Engineer: The target is an S-adenosyl methyltransferase from Micromonosporaceae, or possibly one domain of it. The site spans several helices and loops, along with a few strand residues.

The target sequence is: MTDHSGVSFPGMANADTDPAGRPSSARIYDALLGGNHNFAADREAAQHLLAAIPGAGEMARANRAFLNRAVQFLLDRGVHQFLDIGSGIPTVGNVHEIAQRRIPDARVVYVDIDPVAVAHSNDILKDNPWAVAVQADMRFPEAILDHPGVRRLLDLGEPVGLLLVAMLHFVPDDDAYPAVERLRAALPPGSYIVISHGVSDTPSDAALDKVTALYRRTDVSTAHGRDRESILRFFGDADLVPPGLVWVHEWPDPADGDPHGMAVVAAVGRITPPS

The starting design, a 68-residue minibinder, is: SDDEEDPGETEEERKERIVLRFLLRHVRTLAAEIEGPTEEERKNVEELLEDLREDPELRAWMLLLFFR

Folding the sequences together gives this model.
């Protein structure tokens, strides 16, 4: 991480206080949510972000609130197994606590490419026989589906909640669409796919393309803006649960239908038998 | 964090200025990492910096990229 006060982590790195050598995005996110699975450098970075970007905490909390509502919905429909892709550290508002409060042996596999996030997650989960974190890259969905932790904990012959919350915009089209299609195809009817995604309805596609090109040239995590039609494509033949693709705070019940300039949309799709 | 007060600036304007400065610095930092940038790439960066100044929705969208 270069110390130019903004490359993925605003304005800081402190190798002397960080066992991994610098703050990580997963630990900073934990700090923003008020969790306790972070180090001082992560908390300092989170404080700088909150001071500089007052909407950041609101966005993270809205995304977490959506995740909670979606998991509750899936539990109501008899889904007791969850595959959470790009999950970060399972702390405040995490899937296993939501699910296991109602269904004590509900199964949760957290998948993340970041080994720091996986290690922290497994520390949290060490006494939980029904939840595990695995390191895998969703661009290679077979590595997820064949992972020993997934095979041991999930029965892919029974309904699964596939959770893709606020992560697909880090995956380019050429990888994202085939990977999601493969993951959807692995799940039996009665399973659900849950997506929240940054939406590009207002910024021009040209502006978002410039961001993507810059990120690609620097080998930093690339961002891929998508309009609503492109986001809906991830659902394939799945039946969208009403109200369909809406602002993240409006799913499933649009309270007043008045968006507040949120940049994140969300939807839930039910996987149905092939036609 | 060490931002001078601007007596005519509302709190919302101050927050927007801080966000813009953060994102401009972010883009400039990444651009400095490019070895041997083409003329098209240099133009792309300059246009992106201007897009950030002009487009609050792009700023909001880019902030999302720092949080999951």
């Amino acid at each position: 991480m270069t110390d130019h006060s903004g490359v993925s982590f605003p304005g800081m790195a402190n190798a002397d206080t960080d066992p991994a050598g610098r703050p990580s995005s997963a630990r900073i996110y934990d700090a923003l949510l008020g969790g306790n699975h972070n180090f001082a450098a992560d908390r300092e970075a989170a404080q700088h972000l909150l001071a500089a970007i007052p909407g950041a905490g609101e966005m993270a909390r809205a995304n977490r609130a959506f995740l909670n509502r979606a998991v509750q919905f899936l539990l109501d429909r008899g889904v007791h197994q969850f595959l959470d892709i790009g999950s970060g550290i399972p702390t405040v508002g995490n899937v296993h606590e939501i699910a296991q409060r109602r269904i004590p042996d509900a199964r949760v596999v957290y998948v993340d490419i970041d080994p720091v996030a996986v290690a922290h997650s497994n520390d949290i989960l060490k006494d939980n026989p029904w939840a595990v974190a695995v390191q895998a890259d969703m661009r290679f969905p077979e590595a997820i589906l064949d992972h020993p932790g997934v095979r041991r904990l999930l029965d892919l012959g029974e309904p699964v909640g596939l959770l893709l919350v606020a992560m697909l915009h880090f995956v380019p089209d050429d990888d994202a669409y085939p990977a999601v299609e493969r993951l959807r195809a692995a799940l039996p009817p009665g399973s659900y796919i849950v997506i929240s995604h940054g939406v590009s309805d207002t910024p021009s596609d040209a502006a978002l393309d410039k961001v993507t090109a810059l990120y690609r040239r620097t080998d930093v995590s690339t961002a891929h803006g998508r309009d609503r039609e492109s986001i809906l494509r991830f659902f394939g033949d799945a039946d969208l649960v009403p109200p369909g693709l809406v602002w993240v705070h409006e799913w499933p019940d649009p309270a007043d239908g008045d968006p507040h300039g949120m940049a994140v949309v969300a939807a839930v799709g039910r996987i149905t038998p092939p036609s | 964090s060490d931002d001078e007060e601007d007596p005519g600036e509302t709190e919302e304007e101050r927050k927007e200025r801080i966000v813009l400065r953060f994102l401009l610095r972010h883009v400039r930092t990444l651009a400095a990492e490019i070895e041997g940038p083409t003329e098209e790439e240099r133009k792309n960066v300059e246009e992106l910096l201007e897009d950030l100044r002009e487009d609050p929705e792009l700023r909001a969208w880019m902030l999302l990229l720092f949080f999951r």

What is the basis for comparing variants?

Analyst: Every structure and outcome here is computed from a predicted complex and its interface, and nothing is measured. Each variant is compared with the reference, the best design so far. Initially that is the starting design, which has no reliable placement on the target, so its contacts are unknown.

Engineer: Take D51->E, in the binder's second helix.

Analyst: Computed binding is essentially unchanged. Glutamate keeps the negative charge and reaches farther, but the binder's position remains uncertain.

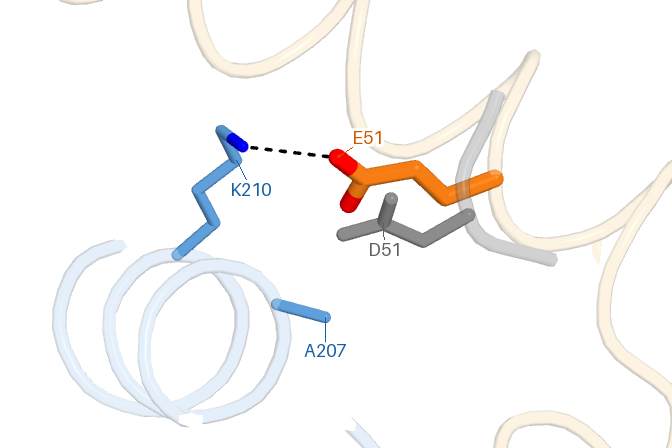
D51->E near target A207 and K210, with the old side chain gray, the new one orange and target residues blue. The close-ups each come from a single predicted structure, whose polar contacts are dashed; some don't hold up in repeat predictions, and the text doesn't count them.

Engineer: What about R68->L, at the binder's C-terminus?

Analyst: It comes out level in the prediction. Exchanging a positive side chain for a hydrophobic one still leaves the binder without a settled position.

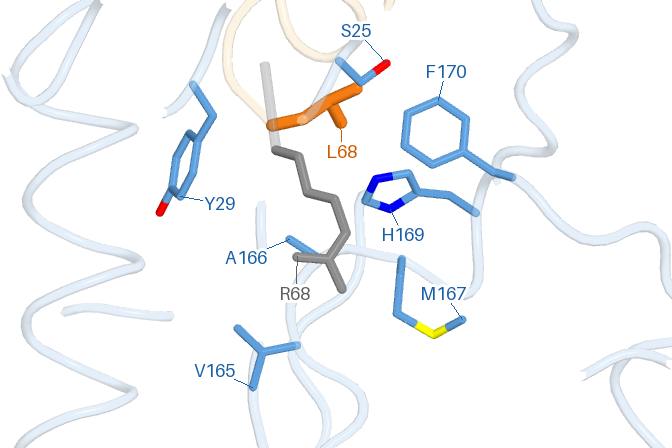
R68->L, with target residues including Y29, V165, A166 and H169.

Engineer: And T29->P in the first helix, together with L48->M in the second?

Analyst: The predicted effect is negative. There are no trustworthy contacts to explain it. Proline may disturb the first helix, but the two replacements cannot be judged separately.

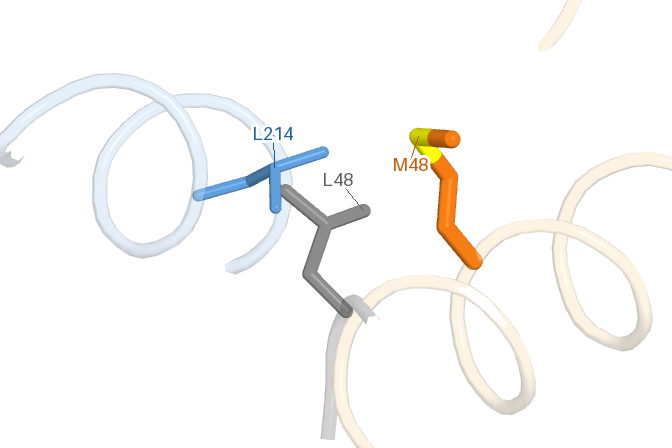
L48->M near target L214, with the old binder overlaid on the new pose.

Engineer: How does L58->F, in the third helix, fare?

Analyst: Computed binding holds steady, so the starting design remains the reference. The phenylalanine lies against target P203, A207 and V211, though these contacts bring no evident advantage.

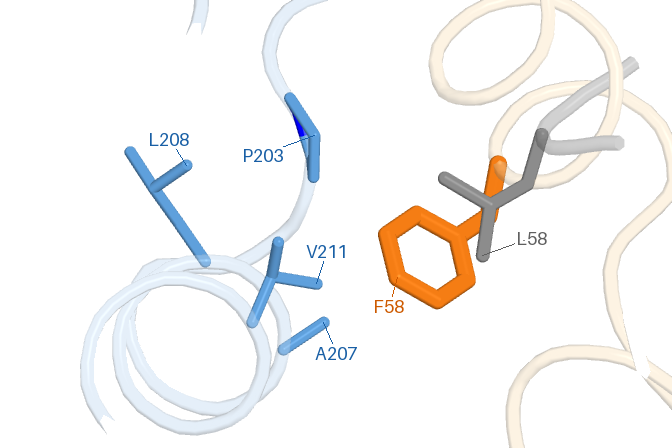
L58->F beside target P203, A207, L208 and V211.

Engineer: I34->K puts a charge in the loop after the binder's first helix. What happens?

Analyst: This variant is predicted to bind more weakly. Its placement is as uncertain as the reference's, so contacts offer no explanation.

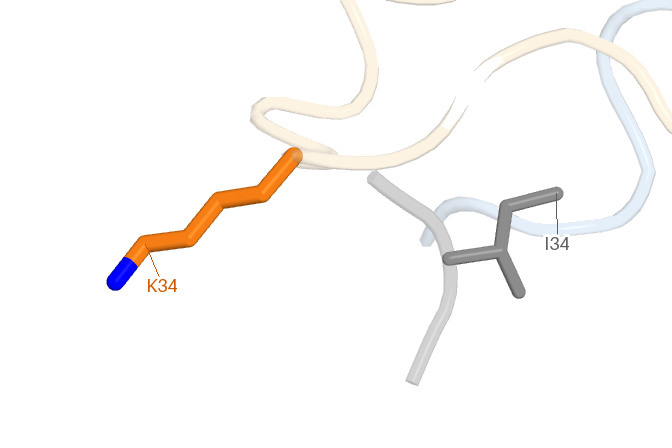
I34->K, with the old binder overlaid on the new pose and no target residue near enough to draw.

Engineer: Back at binder position 51, what does D51->Y do?

Analyst: The predicted effect is neutral. Tyrosine rests on target A207 and K210, but an aromatic ring here does no more for the design than a longer acid does.

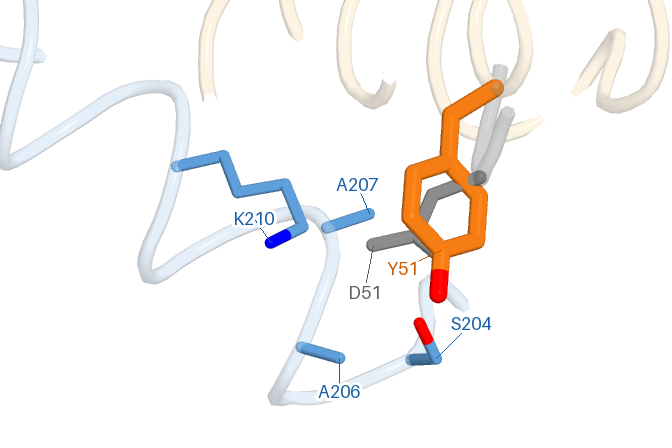
D51->Y near target S204, A206, A207 and K210.

Engineer: Suppose D55->E, in the loop before the third helix, comes with M62->V within that helix.

Analyst: The pair makes little difference to computed binding. With a longer acid and a shorter, branched hydrophobic residue, the binder still has no dependable pose, and the reference stays.

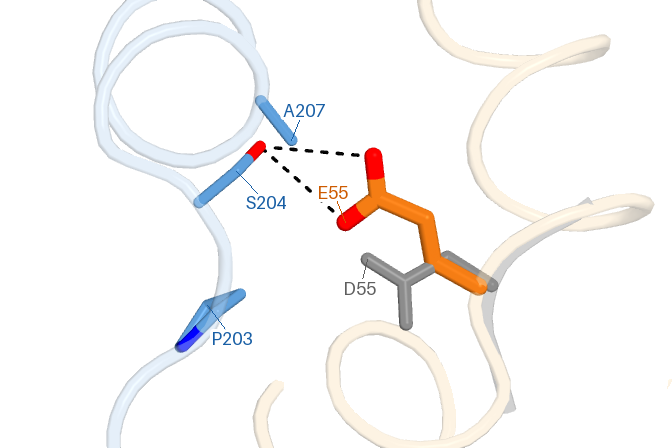
D55->E near target P203, S204 and A207, with the old binder overlaid on the new pose.

Engineer: What about L64->S, also in the third helix?

Analyst: Computed binding goes up sharply, and this becomes the reference. The binder now has a defined position, with the serine just grazing target M59, H169, G198, M262, A263 and V264. Since serine makes so little contact, the likely benefit is room: leucine may be too bulky to let the helix settle.

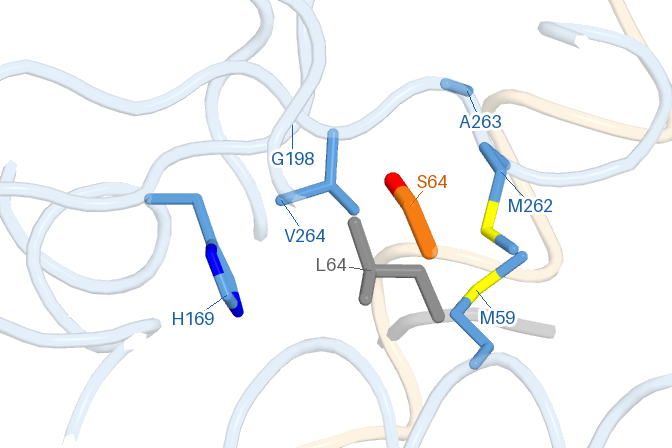
L64->S among target M59, H169, G198, M262, A263 and V264.

Engineer: In that reference, binder F67 rests against target L50, A56 and M59. What does F67->I do?

Analyst: It comes out far ahead in the prediction and is carried forward with S64. Isoleucine keeps target M59 and trades the other contacts for A60, N63 and V264. Binder V19 also meets target P54, and the backbone of binder R68 hydrogen-bonds to target N63, while binder A60 leaves target G261. A compact, branched side chain probably fits this recess better than a broad ring.

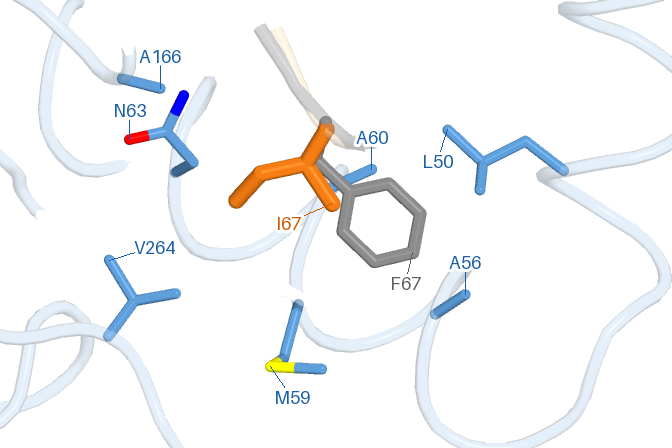
F67->I, with target residues including M59, A60, N63 and V264.

Engineer: Binder E57, in the third helix, touches and hydrogen-bonds to target T202. How about E57->D?

Analyst: Predicted binding is about the same, and glutamate stays. Aspartate touches target T202 and P203 without the hydrogen bond, and binder T29 loses contact with target Y29. That hydrogen bond seems to contribute little.

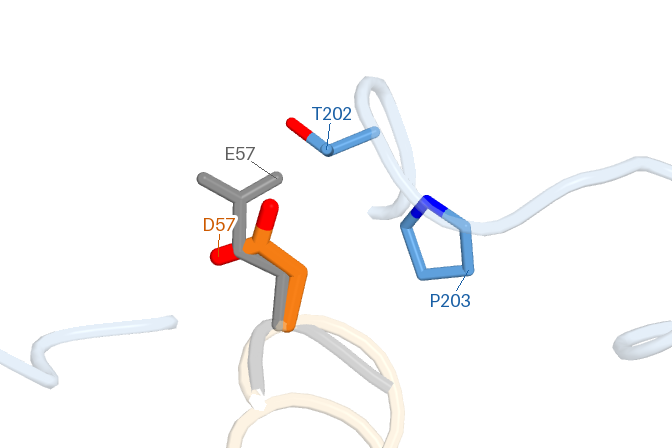
E57->D beside target T202 and P203.

Engineer: Binder A60, a turn farther along, only brushes target M59, G261 and A263. What follows from A60->L?

Analyst: The prediction is a tie, so it is not kept. Leucine sits against all three and target M262. Binder F66 gains target L50, while binder L63 loses target M59, so the extra bulk may simply redistribute the packing.

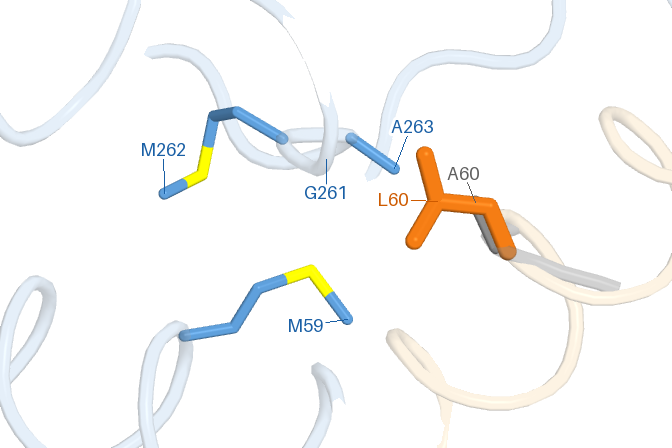
A60->L with target M59, G261, M262 and A263.

Engineer: Consider L58->I with F66->L, both in the third helix. Binder L58 contacts target P203 and A207, and F66 lies on target L32 and L33.

Analyst: The predicted effect is strongly negative. I58 keeps only target A207, and L66 merely skims target F9 and Y215. The binder shifts, and although its W61 and I67 find new contacts, its K15, I18 and V19 all leave target P54. Losing the ring's packing on two leucines is a plausible cause, but neither replacement is isolated.

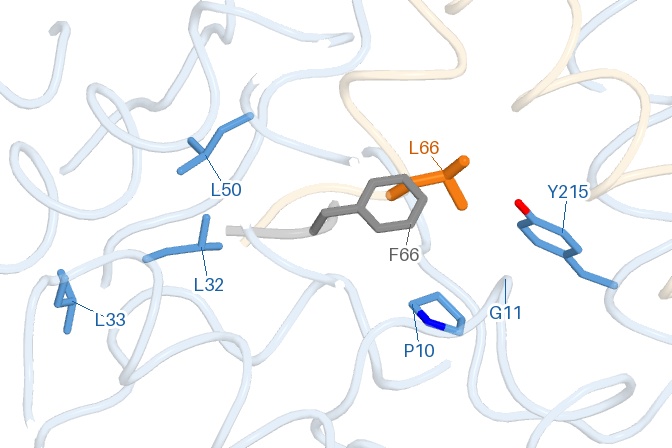
F66->L, with target residues including L32, L33, L50 and Y215.

Engineer: Binder E35, in the loop between the first two helices, makes a backbone hydrogen bond to target R217. And E35->Q?

Analyst: Computed binding hardly moves, and the reference stands. The bond persists, as expected for one made by the backbone, though binder F22 loses target Y29. The charge at this position appears dispensable.

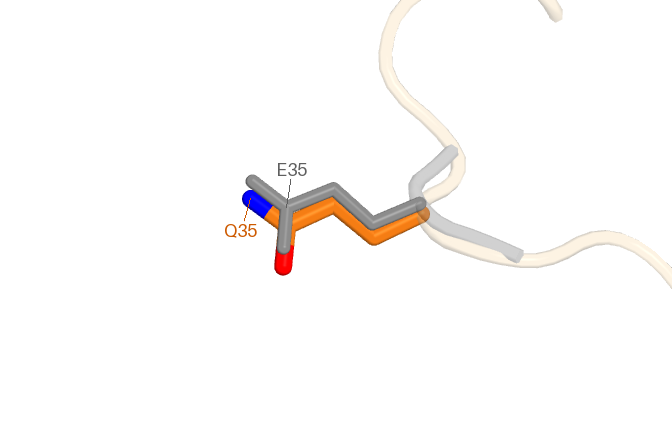
E35->Q, with no target residue close enough to show.

Engineer: Binder L65, in the third helix, contacts target H169 and A223 and makes a backbone hydrogen bond to H169. What does L65->P do?

Analyst: It is predicted to bind much more weakly. Proline retains those contacts, so they do not explain the drop. Elsewhere, binder K15, I18 and V19 leave target P54, and the first helix picks up target A52 and S25. Proline lacks an amide hydrogen and restricts the backbone, so it may strain the third helix.

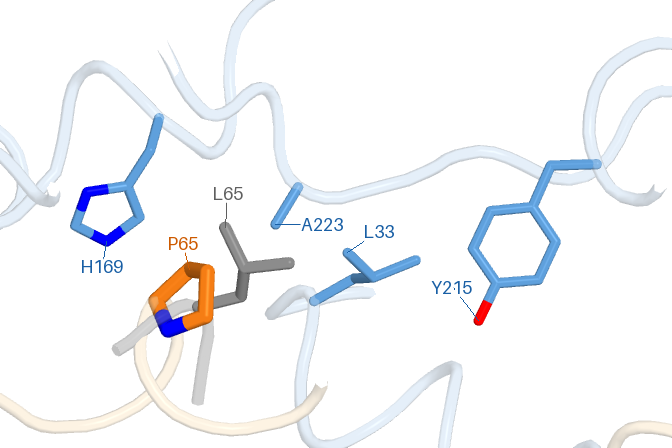
L65->P among target L33, H169, Y215 and A223.

Engineer: What about R68->L on the current reference? Here the arginine's backbone hydrogen-bonds to target N63 and R64, and its side chain to the backbone of target G86.

Analyst: Computed binding goes down steeply. The pose changes, with leucine touching target V264 and making a backbone hydrogen bond to H169, while binder F22 loses target Y29, L32 and L49. Arginine probably anchors the terminus through polar bonds that leucine's side chain cannot make. The same replacement may be harmless in the starting design because there is no settled pose to lose.

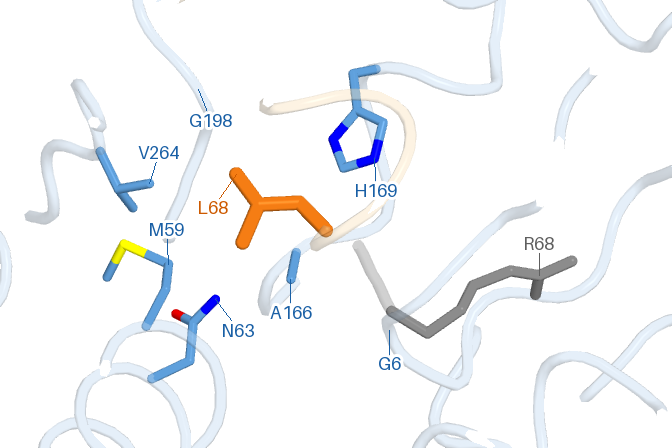
R68->L near target N63, H169 and V264, with the old binder overlaid on the new pose.

Engineer: Take V19->D in the first helix with S64->A in the third. Binder V19 touches target P54, and S64 now touches target M59.

Analyst: The pair is predicted to bind more tightly and becomes the reference. D19 hydrogen-bonds to the backbone of target G55, and A64 keeps M59. Salt bridges appear from binder K15 to target E58 and from binder R68 to target D84, although R68 loses its backbone bond to target N63. Binder L63 moves from target M59 to G55. The new polar contacts may help, as may alanine's small size and preference for helices, but neither replacement can take the credit alone.

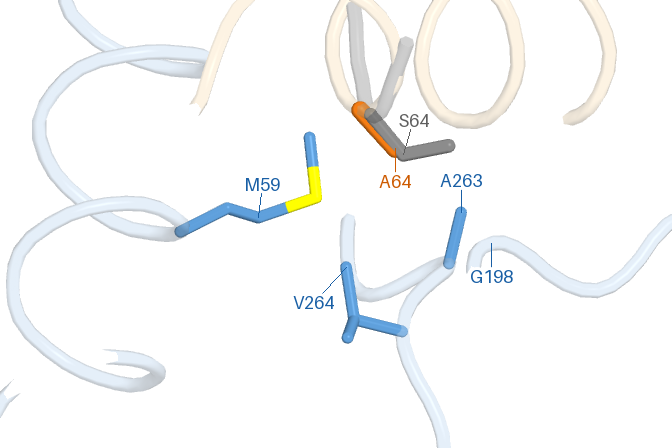
S64->A with target M59, G198, A263 and V264.

Engineer: Which design is best overall?

Analyst: That one, which differs from the start by V19->D, L64->A and F67->I. It comes out far ahead of the start in the prediction, with a confidently modelled interface.

Its sequence is: SDDEEDPGETEEERKERIDLRFLLRHVRTLAAEIEGPTEEERKNVEELLEDLREDPELRAWMLALFIR

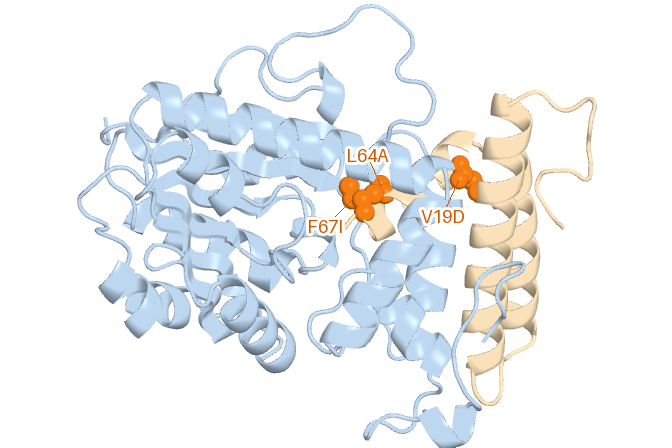
The whole final complex, with the target pale blue, the binder pale orange and side chains that differ from the start as orange spheres.

Engineer: So what does this target want from a binder?

Analyst: The predictions favor a close fit at the end of the binder's third helix. That means a small residue at 64, serine or alanine, beside target M59, and isoleucine at 67, between target M59 and V264. They favor arginine at 68, reaching target D84 and nearby backbone, and leucine at 65 against target H169. Phenylalanine at 66, on target L32 and L33, looks worth keeping, though that evidence comes from a paired replacement.

Around this core, the modelled interface places binder K15 and D19 by target E58 and G55. Binder L30 and W61 cover hydrophobic surface including target L214 and V211, and the second helix's acidic residues pair with target K210 and R217, although their individual contributions are not established.

Extra bulk at binder 51, 58 or 60 brings no predicted gain in the designs where it appears. The predictions argue against leucine at 64, phenylalanine at 67, proline within the helices and, once the binder is seated, leucine in place of the terminal arginine.